Designing a nanobody against a halobacterial response regulator

A tyrosine sits on a strand of this target, next to a greasy stretch of helix and a series of charged side chains. The target is a response regulator from Halobacteria, possibly just one domain of it, and the binder is a nanobody.

Target sequence: MTAPETDETILVADDDEEIREVIRFKLQSEASVVTAADGHECWEYLQSHREDPPSVLVLDVMMPRMNGRQVLERVRDDEAFDAMAVVVLTSIGRSDQVVEALETGATDYMNKPFSPDELLARIRRARG

Starting nanobody: QVQLVESGGGSVQAGGSLRLSCAASGQTSRLAGMGWFRQAPGKEREGVAALITVLDITYYADSVKGRFTVSLDNAKNTVYLQMNSLKPEDTALYYCAAARYFRRGRFLPSRWKYWGQGTQVTVSA

In silico complex, binder last:
């Protein structure tokens, strides 16, 4: 595994360990990848890094125990994270939740199951 | 940074049509919202139309619904406002606006980070 060439951090919040590890493996050559298994871990990381926030949050908003929607709302109510892009993960067939997330401040979305190459492309675009 | 440059303003008679363009340049890949505002003399700036770029979801002020259409050409990073059935009440300076993410209160100017210089639309009776 090669170290990333940038100091940028990508935070991945998903309660599925397999999803977190697929994303970590794909992205680790591009950025420092930090994972969170639930919304609480995600929010605690963000609050402890307000002065050096992740450049991208990959956030699963569809899982019942994650409460990722609350995380999204809190992020967009806090100016410390105005520059952080939020790419939401969603299930196919939940277009109402995609629209709601985008109306609440998500930058982009990706359906599960997803291609790791496509997710990386979305993250690169979201970073600028 | 993002720069927005409007064009297409002008004078028309009531009932006429105009098409405004707003070309975006700079760090445009992070823009999730684009829209149009207008300001008539002596009035506050008001929202006209907005879109969420990812899904091309559009929103309109009640006063223009059915007459105006906002659209986006991603290949050119250009948002358009097609204005049909124009009325003298539509006379205003029209501004393009953009945001890194969309939020509730979509027609509040404070929700929009980037602004063009404006293009004048004048509709005579």
């Amino acid at each position: 595994m090669t170290a990333p060439e940038t100091d940028e951090t990508i935070l991945v919040a998903d309660d599925d360990e397999e999803i977190r590890e697929v994303i970590r493996f794909k992205l680790q050559s591009e950025a420092s990848v930090v994972t969170a298994a639930d919304g609480h871990e995600c929010w605690e990381y963000l609050q402890s890094h307000r002065e050096d926030p992740p450049s991208v949050l990959v956030l699963d908003v569809m899982m019942p125990r994650m409460n990722g929607r609350q995380v999204l709302e809190r992020v967009r109510d806090d100016e410390a994270f105005d520059a952080m892009a939020v790419v939401v993960l969603t299930s196919i067939g939940r277009s109402d939740q995609v629209v709601e997330a985008l109306e609440t401040g998500a930058t982009d979305y990706m359906n599960k199951p997803f291609s790791p190459d496509e997710l990386l492309a979305r993250i690169r675009r979201a970073r600028g | 940074q993002v720069q927005l440059v409007e064009s297409g303003g002008g004078s028309v008679q009531a009932g006429g049509s105009l098409r405004l363009s707003c070309a975006a340049s700079g760090q445009t890949s992070r823009l999730a919202g684009m829209g149009w505002f207008r300001q008539a003399p002596g009035k506050e700036r008001e929202g006209v139309a907005a879109l969420i770029t990812v899904l091309d979801i559009t929103y309109y002020a009640d006063s223009v619904k059915g007459r105006f259409t906002v659209s986006l050409d991603n290949a050119k990073n250009t948002v358009y406002l097609q204005m049909n059935s124009l009325k003298p009440e539509d006379t205003a300076l029209y501004y393009c606006a953009a945001a890194r993410y969309f939020r509730r209160g979509r027609f509040l100017p404070s929700r929009w980070k980037y602004w063009g210089q404006g293009t004048q639309v004048t509709v005579s009776a």

Nothing here was measured: the structures were predicted, and every effect comes from a computed assessment of the modelled interface. Residues are numbered sequentially along each chain, without an antibody numbering scheme. Each step mutated the template, meaning the best design up to that point.

Step 1. R30S and L55W changed two binder loops. In CDR1, R30 had hydrogen-bonded to the backbone of target A83 and rested against R127 and G128. In CDR2, L55 had lain against target L102 and Y109. The pair was predicted to weaken binding greatly and was dropped. No reliable complex emerged, so crowding by the tryptophan and loss of the arginine's contacts were both only possibilities.

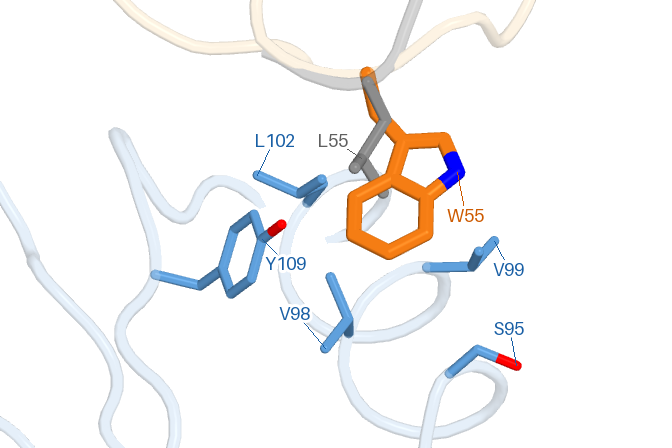
L55W near target V98, V99, L102 and Y109, with the old side chain gray, the new one orange and the target's residues blue. Throughout, dashed lines are the polar contacts of just the one model drawn; only those that persist from model to model count as bonds in the text.

Step 2. Y59K replaced a CDR2 tyrosine that hydrogen-bonded to target E103, and R100L replaced a CDR3 arginine that grazed target D82, A83 and T107. This design was expected to be a weaker binder, so the template stayed. K59 formed a salt bridge with target E103, and L100 settled against target A83. An exposed charge pair may have been poor compensation for the tyrosine's ring, though either mutation could have been responsible.

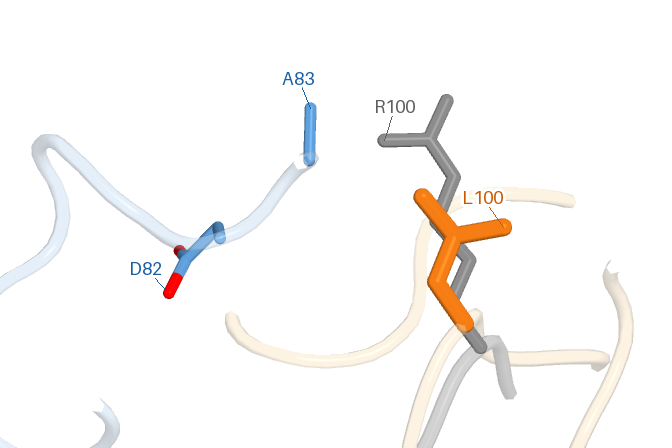
R100L beside target D82 and A83.

Step 3. L55D put a charge where the binder touched target L102 and Y109, while R100T shortened the arginine near target D82. Together they were predicted to weaken binding and were discarded. D55 reached only L102, and binder V54 lost target D108 and Y109. T100 hydrogen-bonded to the backbone of target D82, and CDR3 gained contacts with target E103 and T104. Those gains probably could not offset placing a carboxylate against a hydrophobic surface.

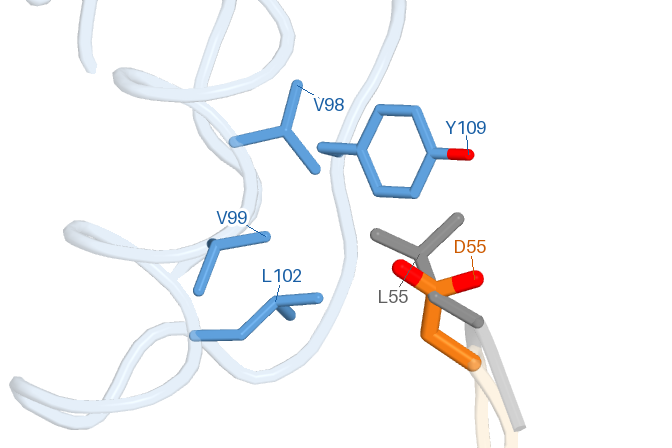
L55D with target V98, V99, L102 and Y109.

Step 4. T28N, R30I and I52M came together. Binder T28 had no steady contact, R30 reached target A83, R127 and G128, and I52 leaned on target L102 and E103. The trio was predicted to strengthen binding and became the template. I30 nestled against target D108 and R125 and made a backbone-to-backbone hydrogen bond with R125, while binder S29 lost its own bond there. N28 brushed the target, M52 kept the isoleucine's partners, and binder L55 picked up target V99. A better-seated CDR1 was a plausible cause, but no mutation was tested alone.

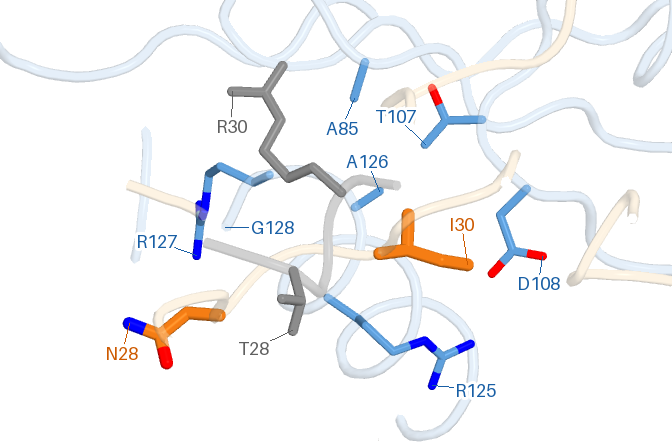
R30I and T28N near target T107, D108 and R125 through G128.

Step 5. S29D altered a binder serine that skimmed target R125, A126 and G128. Y101P removed a CDR3 ring that lay against target R76 and G105 and hydrogen-bonded to D82. A much weaker binder was expected, and neither mutation was kept. The model could not place the nanobody with confidence. Proline lacks both ring surface and hydroxyl and constrains the backbone, making it the likelier culprit.

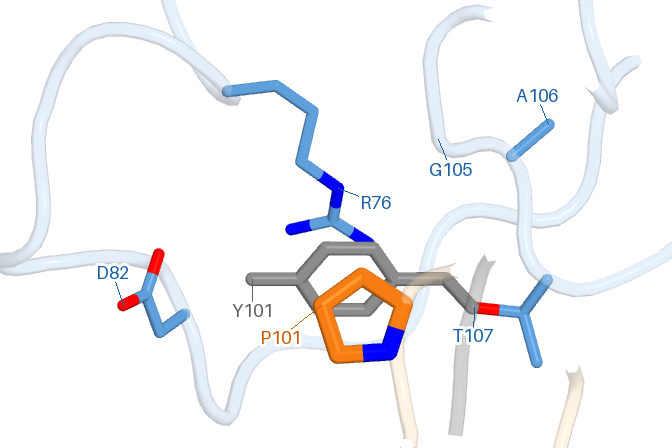
Y101P with target R76, D82, G105, A106 and T107.

Step 6. L55G and I57L both changed CDR2, where L55 covered target V98, V99, L102 and Y109, and I57 touched target V99. Binding was predicted to weaken sharply, leaving the template in place. There was no dependable pose to inspect, but glycine presumably left the hydrophobic patch uncovered and loosened the loop.

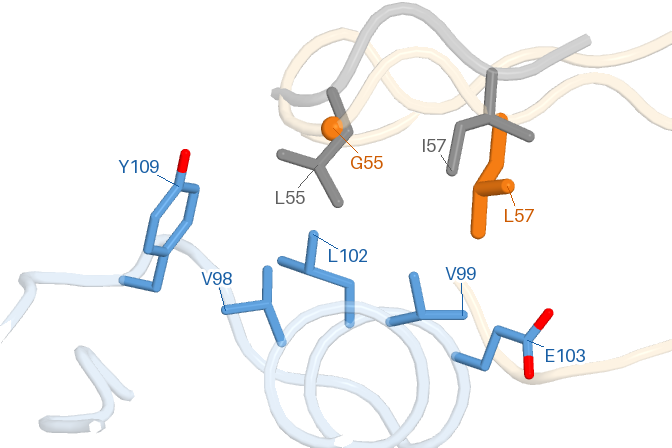
L55G and I57L facing target V98, V99, L102 and Y109.

Step 7. S29F enlarged the binder residue at the edge of target R125, A126 and G128. L108E changed a CDR3 leucine with no steady target contact. The result was expected to be a stronger binder, and both mutations were carried forward. F29 only grazed target R125 through G128, and E108 stayed clear of the target, although binder Y101 regained packing against target D82. The contacts did little to explain the gain.

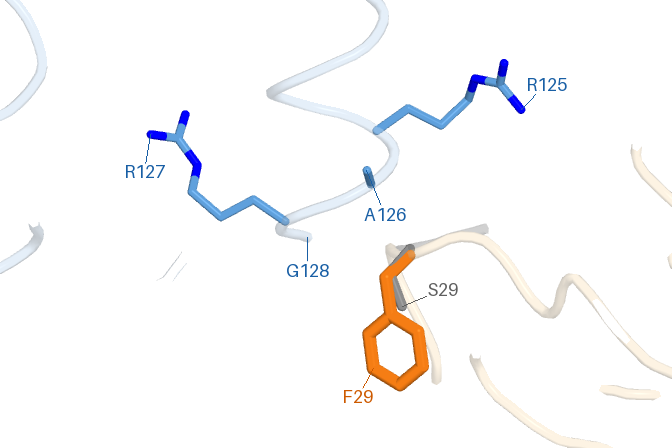
S29F alongside target R125, A126, R127 and G128.

Step 8. F29V and I30S shrank neighboring CDR1 residues. F29 had been a glancing contact, whereas I30 fitted against target T107, D108, R125 and A126. These mutations were predicted to weaken binding and were set aside. S30 preserved the backbone bond to target R125 but lost the side-chain packing, and V29 remained peripheral. Binder N28 and Y101 also lost packing on target G128 and D82, respectively. The backbone bond apparently needed a side chain to support it.

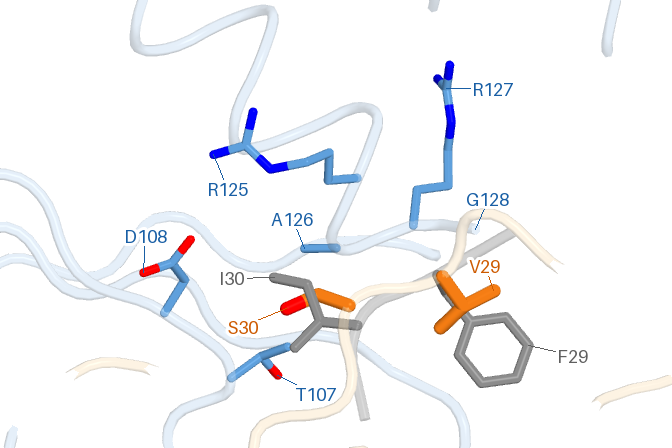
I30S and F29V near target T107, D108 and R125 through G128.

Step 9. N28P replaced the binder asparagine now resting on target G128, and I30R restored arginine in place of the isoleucine against target T107, D108, R125 and A126. Weaker binding was predicted, so the template held. R30 kept the backbone bond and formed a salt bridge with target D108, but brought its positive charge close to target R125. P28 made only slight contact. Repulsion and lost packing may have outweighed the new bridge.

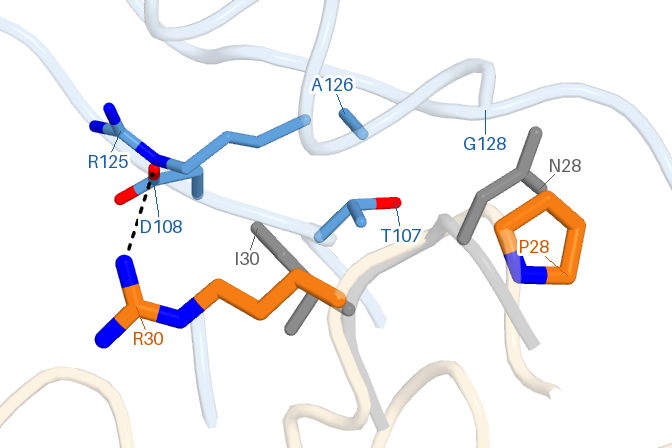
I30R and N28P with target T107, D108, R125, A126 and G128.

Step 10. R104L and R106S removed two CDR3 arginines. R104 shared a backbone-to-backbone hydrogen bond with target E103, which R106 scarcely touched. This version was expected to bind more strongly and took over as the template. L104 retained the bond and also packed against E103, S106 had no steady contact, and binder R103 came to rest on target T104. The loop may have sat more snugly with fewer long, charged side chains.

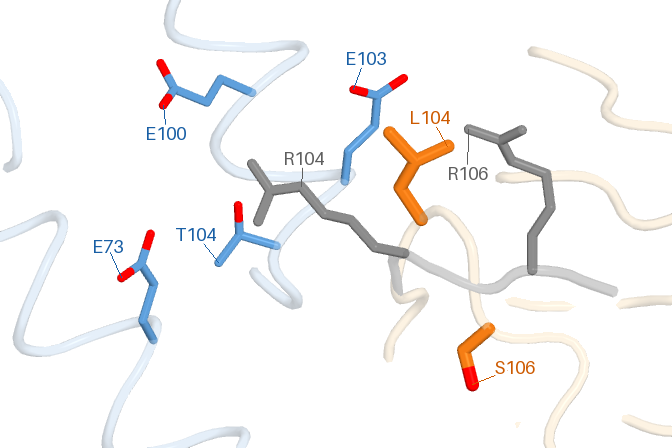
R104L and R106S near target E73, E100, E103 and T104.

Step 11. I30W put a large ring where isoleucine met target T107, D108, R125 and A126, and K113V removed a CDR3 salt bridge to target D82. The combination was predicted to weaken binding and was not kept. W30 hydrogen-bonded to the backbone of target T107 and lay against R125, but lost the backbone bond to R125. V113 made no steady contact. Either a displaced CDR1 or the missing charge pair could account for the decline.

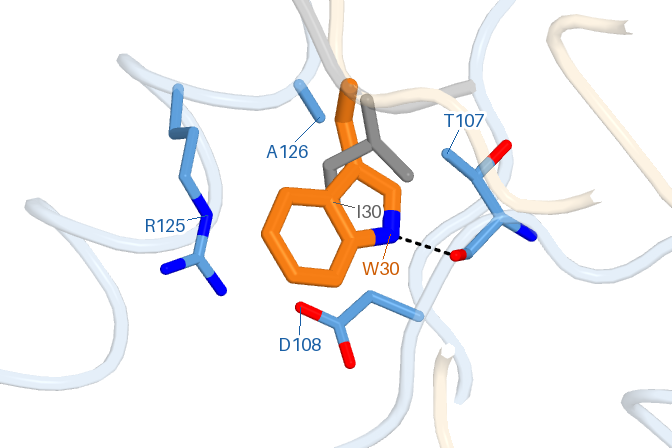
I30W with target T107, D108, R125 and A126.

Step 12. R100K, Y101G and R103H reworked CDR3. By now R100 hydrogen-bonded to the backbone of target A126 and R127, and Y101 contacted target R76, D82 and G105. R103 bonded to the backbone of target R76, paired with D77 and touched T104. The design was expected to be a far weaker binder and was abandoned. No trustworthy pose was found, probably because so many anchors changed at once.

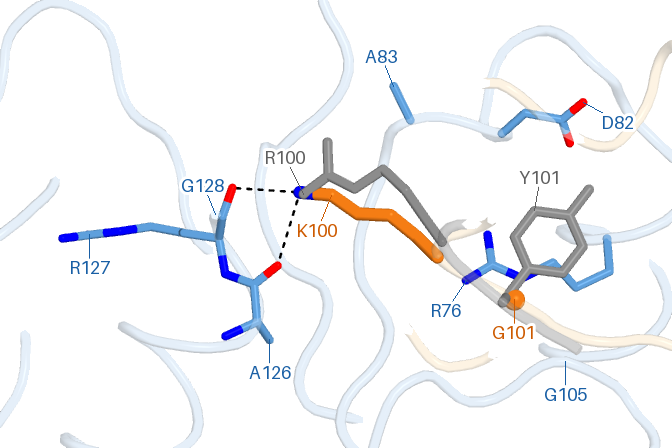
R100K and Y101G among target R76, D82, A83, G105, A126 and R127.

Step 13. I30W and L55W placed tryptophans in the binder where I30 met target T107, D108, R125 and A126, and where L55 met target V99, L102 and Y109. A large loss of binding was predicted, and the template was retained. The model settled on no convincing complex. Since W30 had allowed a pose in step 11, while W55 also appeared in step 1, excess bulk at position 55 seemed the likelier problem.

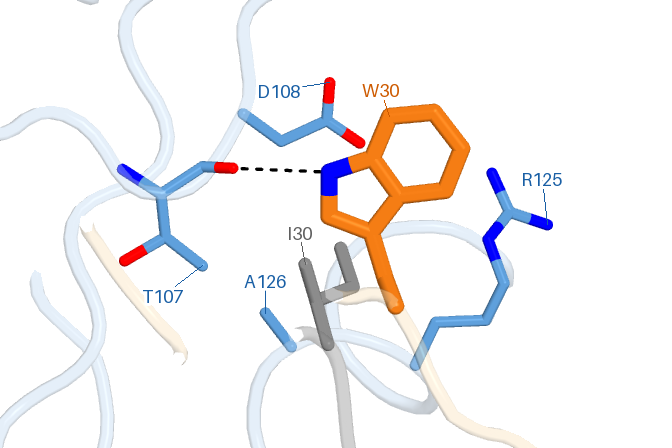
I30W beside target T107, D108, R125 and A126.

Step 14. F29L, I30Q and I57W changed both CDR1 and CDR2. F29 had skimmed target R125 through G128, I30 had packed around target D108 and R125, and I57 had touched target V99. They were predicted to weaken binding severely and were dropped. With the placement uncertain, a polar glutamine at 30 and an oversized ring at 57 were both suspects.

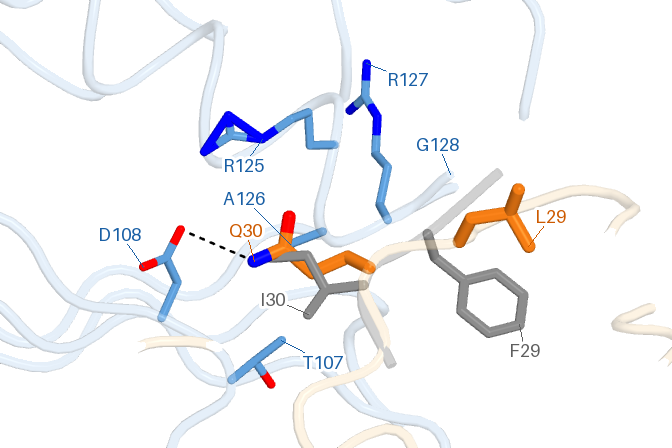
I30Q and F29L near target T107, D108 and R125 through G128.

Step 15. M52N replaced the binder methionine lying against target L102, and L104R reverted the leucine that packed on target E103. A weaker binder was expected, so neither was adopted. N52 traded packing for a hydrogen bond to the backbone of L102. R104 kept both kinds of contact with E103, though binder R103 lost target T104. Reduced hydrophobic cover on L102 may have contributed, as may the reversion.

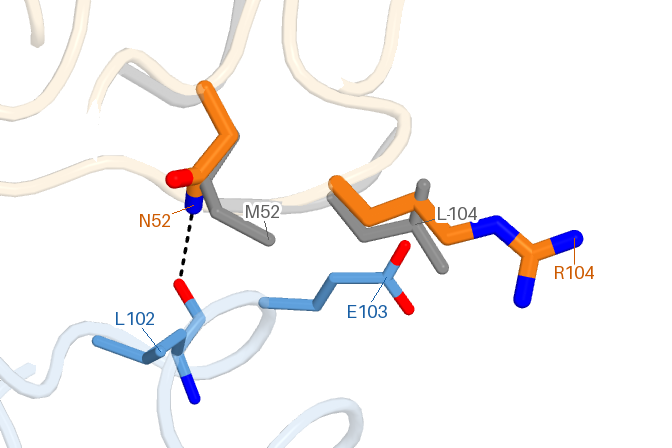
L104R and M52N with target L102 and E103.

Step 16. M52I, I57Y and F102L changed binder residues that, respectively, touched target L102, touched target V99 and shared a backbone hydrogen bond with target G105. The set was predicted to weaken binding drastically, and the template stood. No pose was credible. Isoleucine at 52 had been tolerated in the starting design, which pointed toward bulk at 57 or a reshaped CDR3.

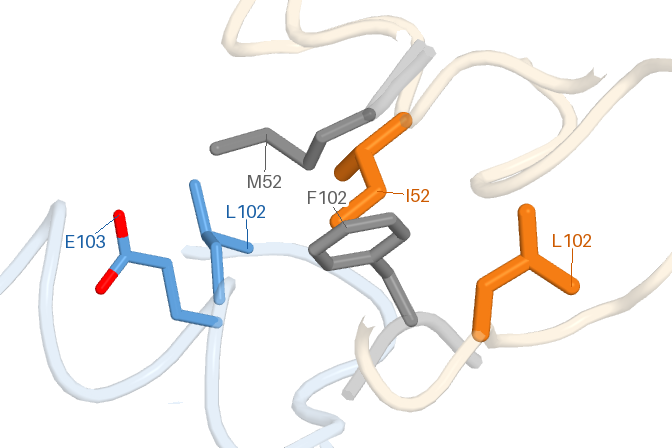
F102L and M52I near target L102 and E103.

The best design overall came from step 10 and carried T28N, S29F, R30I, I52M, R104L, R106S and L108E. Its modelled interface was confident, and it was expected to be a much stronger binder than the starting nanobody.

Final nanobody: QVQLVESGGGSVQAGGSLRLSCAASGQNFILAGMGWFRQAPGKEREGVAALMTVLDITYYADSVKGRFTVSLDNAKNTVYLQMNSLKPEDTALYYCAAARYFRLGSFEPSRWKYWGQGTQVTVSA

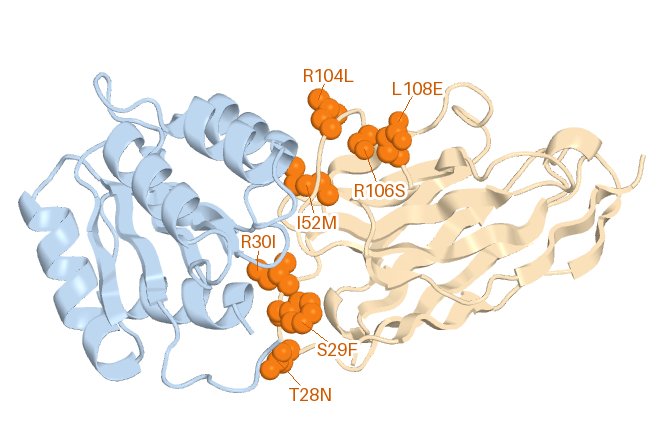
The whole final complex, with the target pale blue, the binder pale orange and side chains that differ from the start shown as orange spheres.

For the target's V99, L102 and Y109 patch, the predictions favored medium-sized hydrophobic side chains: binder M52, V54, L55 and I57. Near target D108 and R125, they favored isoleucine at binder position 30, combining packing with a backbone hydrogen bond. Around target E103, the preferred design offered a hydrogen bond from Y59 and a backbone bond plus packing from L104.

The acidic side of the site suited polar and positive partners, with binder Y101 and K113 at target D82 and binder R103 at target D77. Binder R100, F102 and R111 added hydrogen bonds to the target's backbone.

Because mutations always came in groups, individual preferences remain inferences. The predictions argued against glycine, aspartate or tryptophan at binder position 55, large rings at 57, small, polar or bulky replacements for I30, and removal of the Y101 ring. They also gave no reason to trade good packing for a new salt bridge.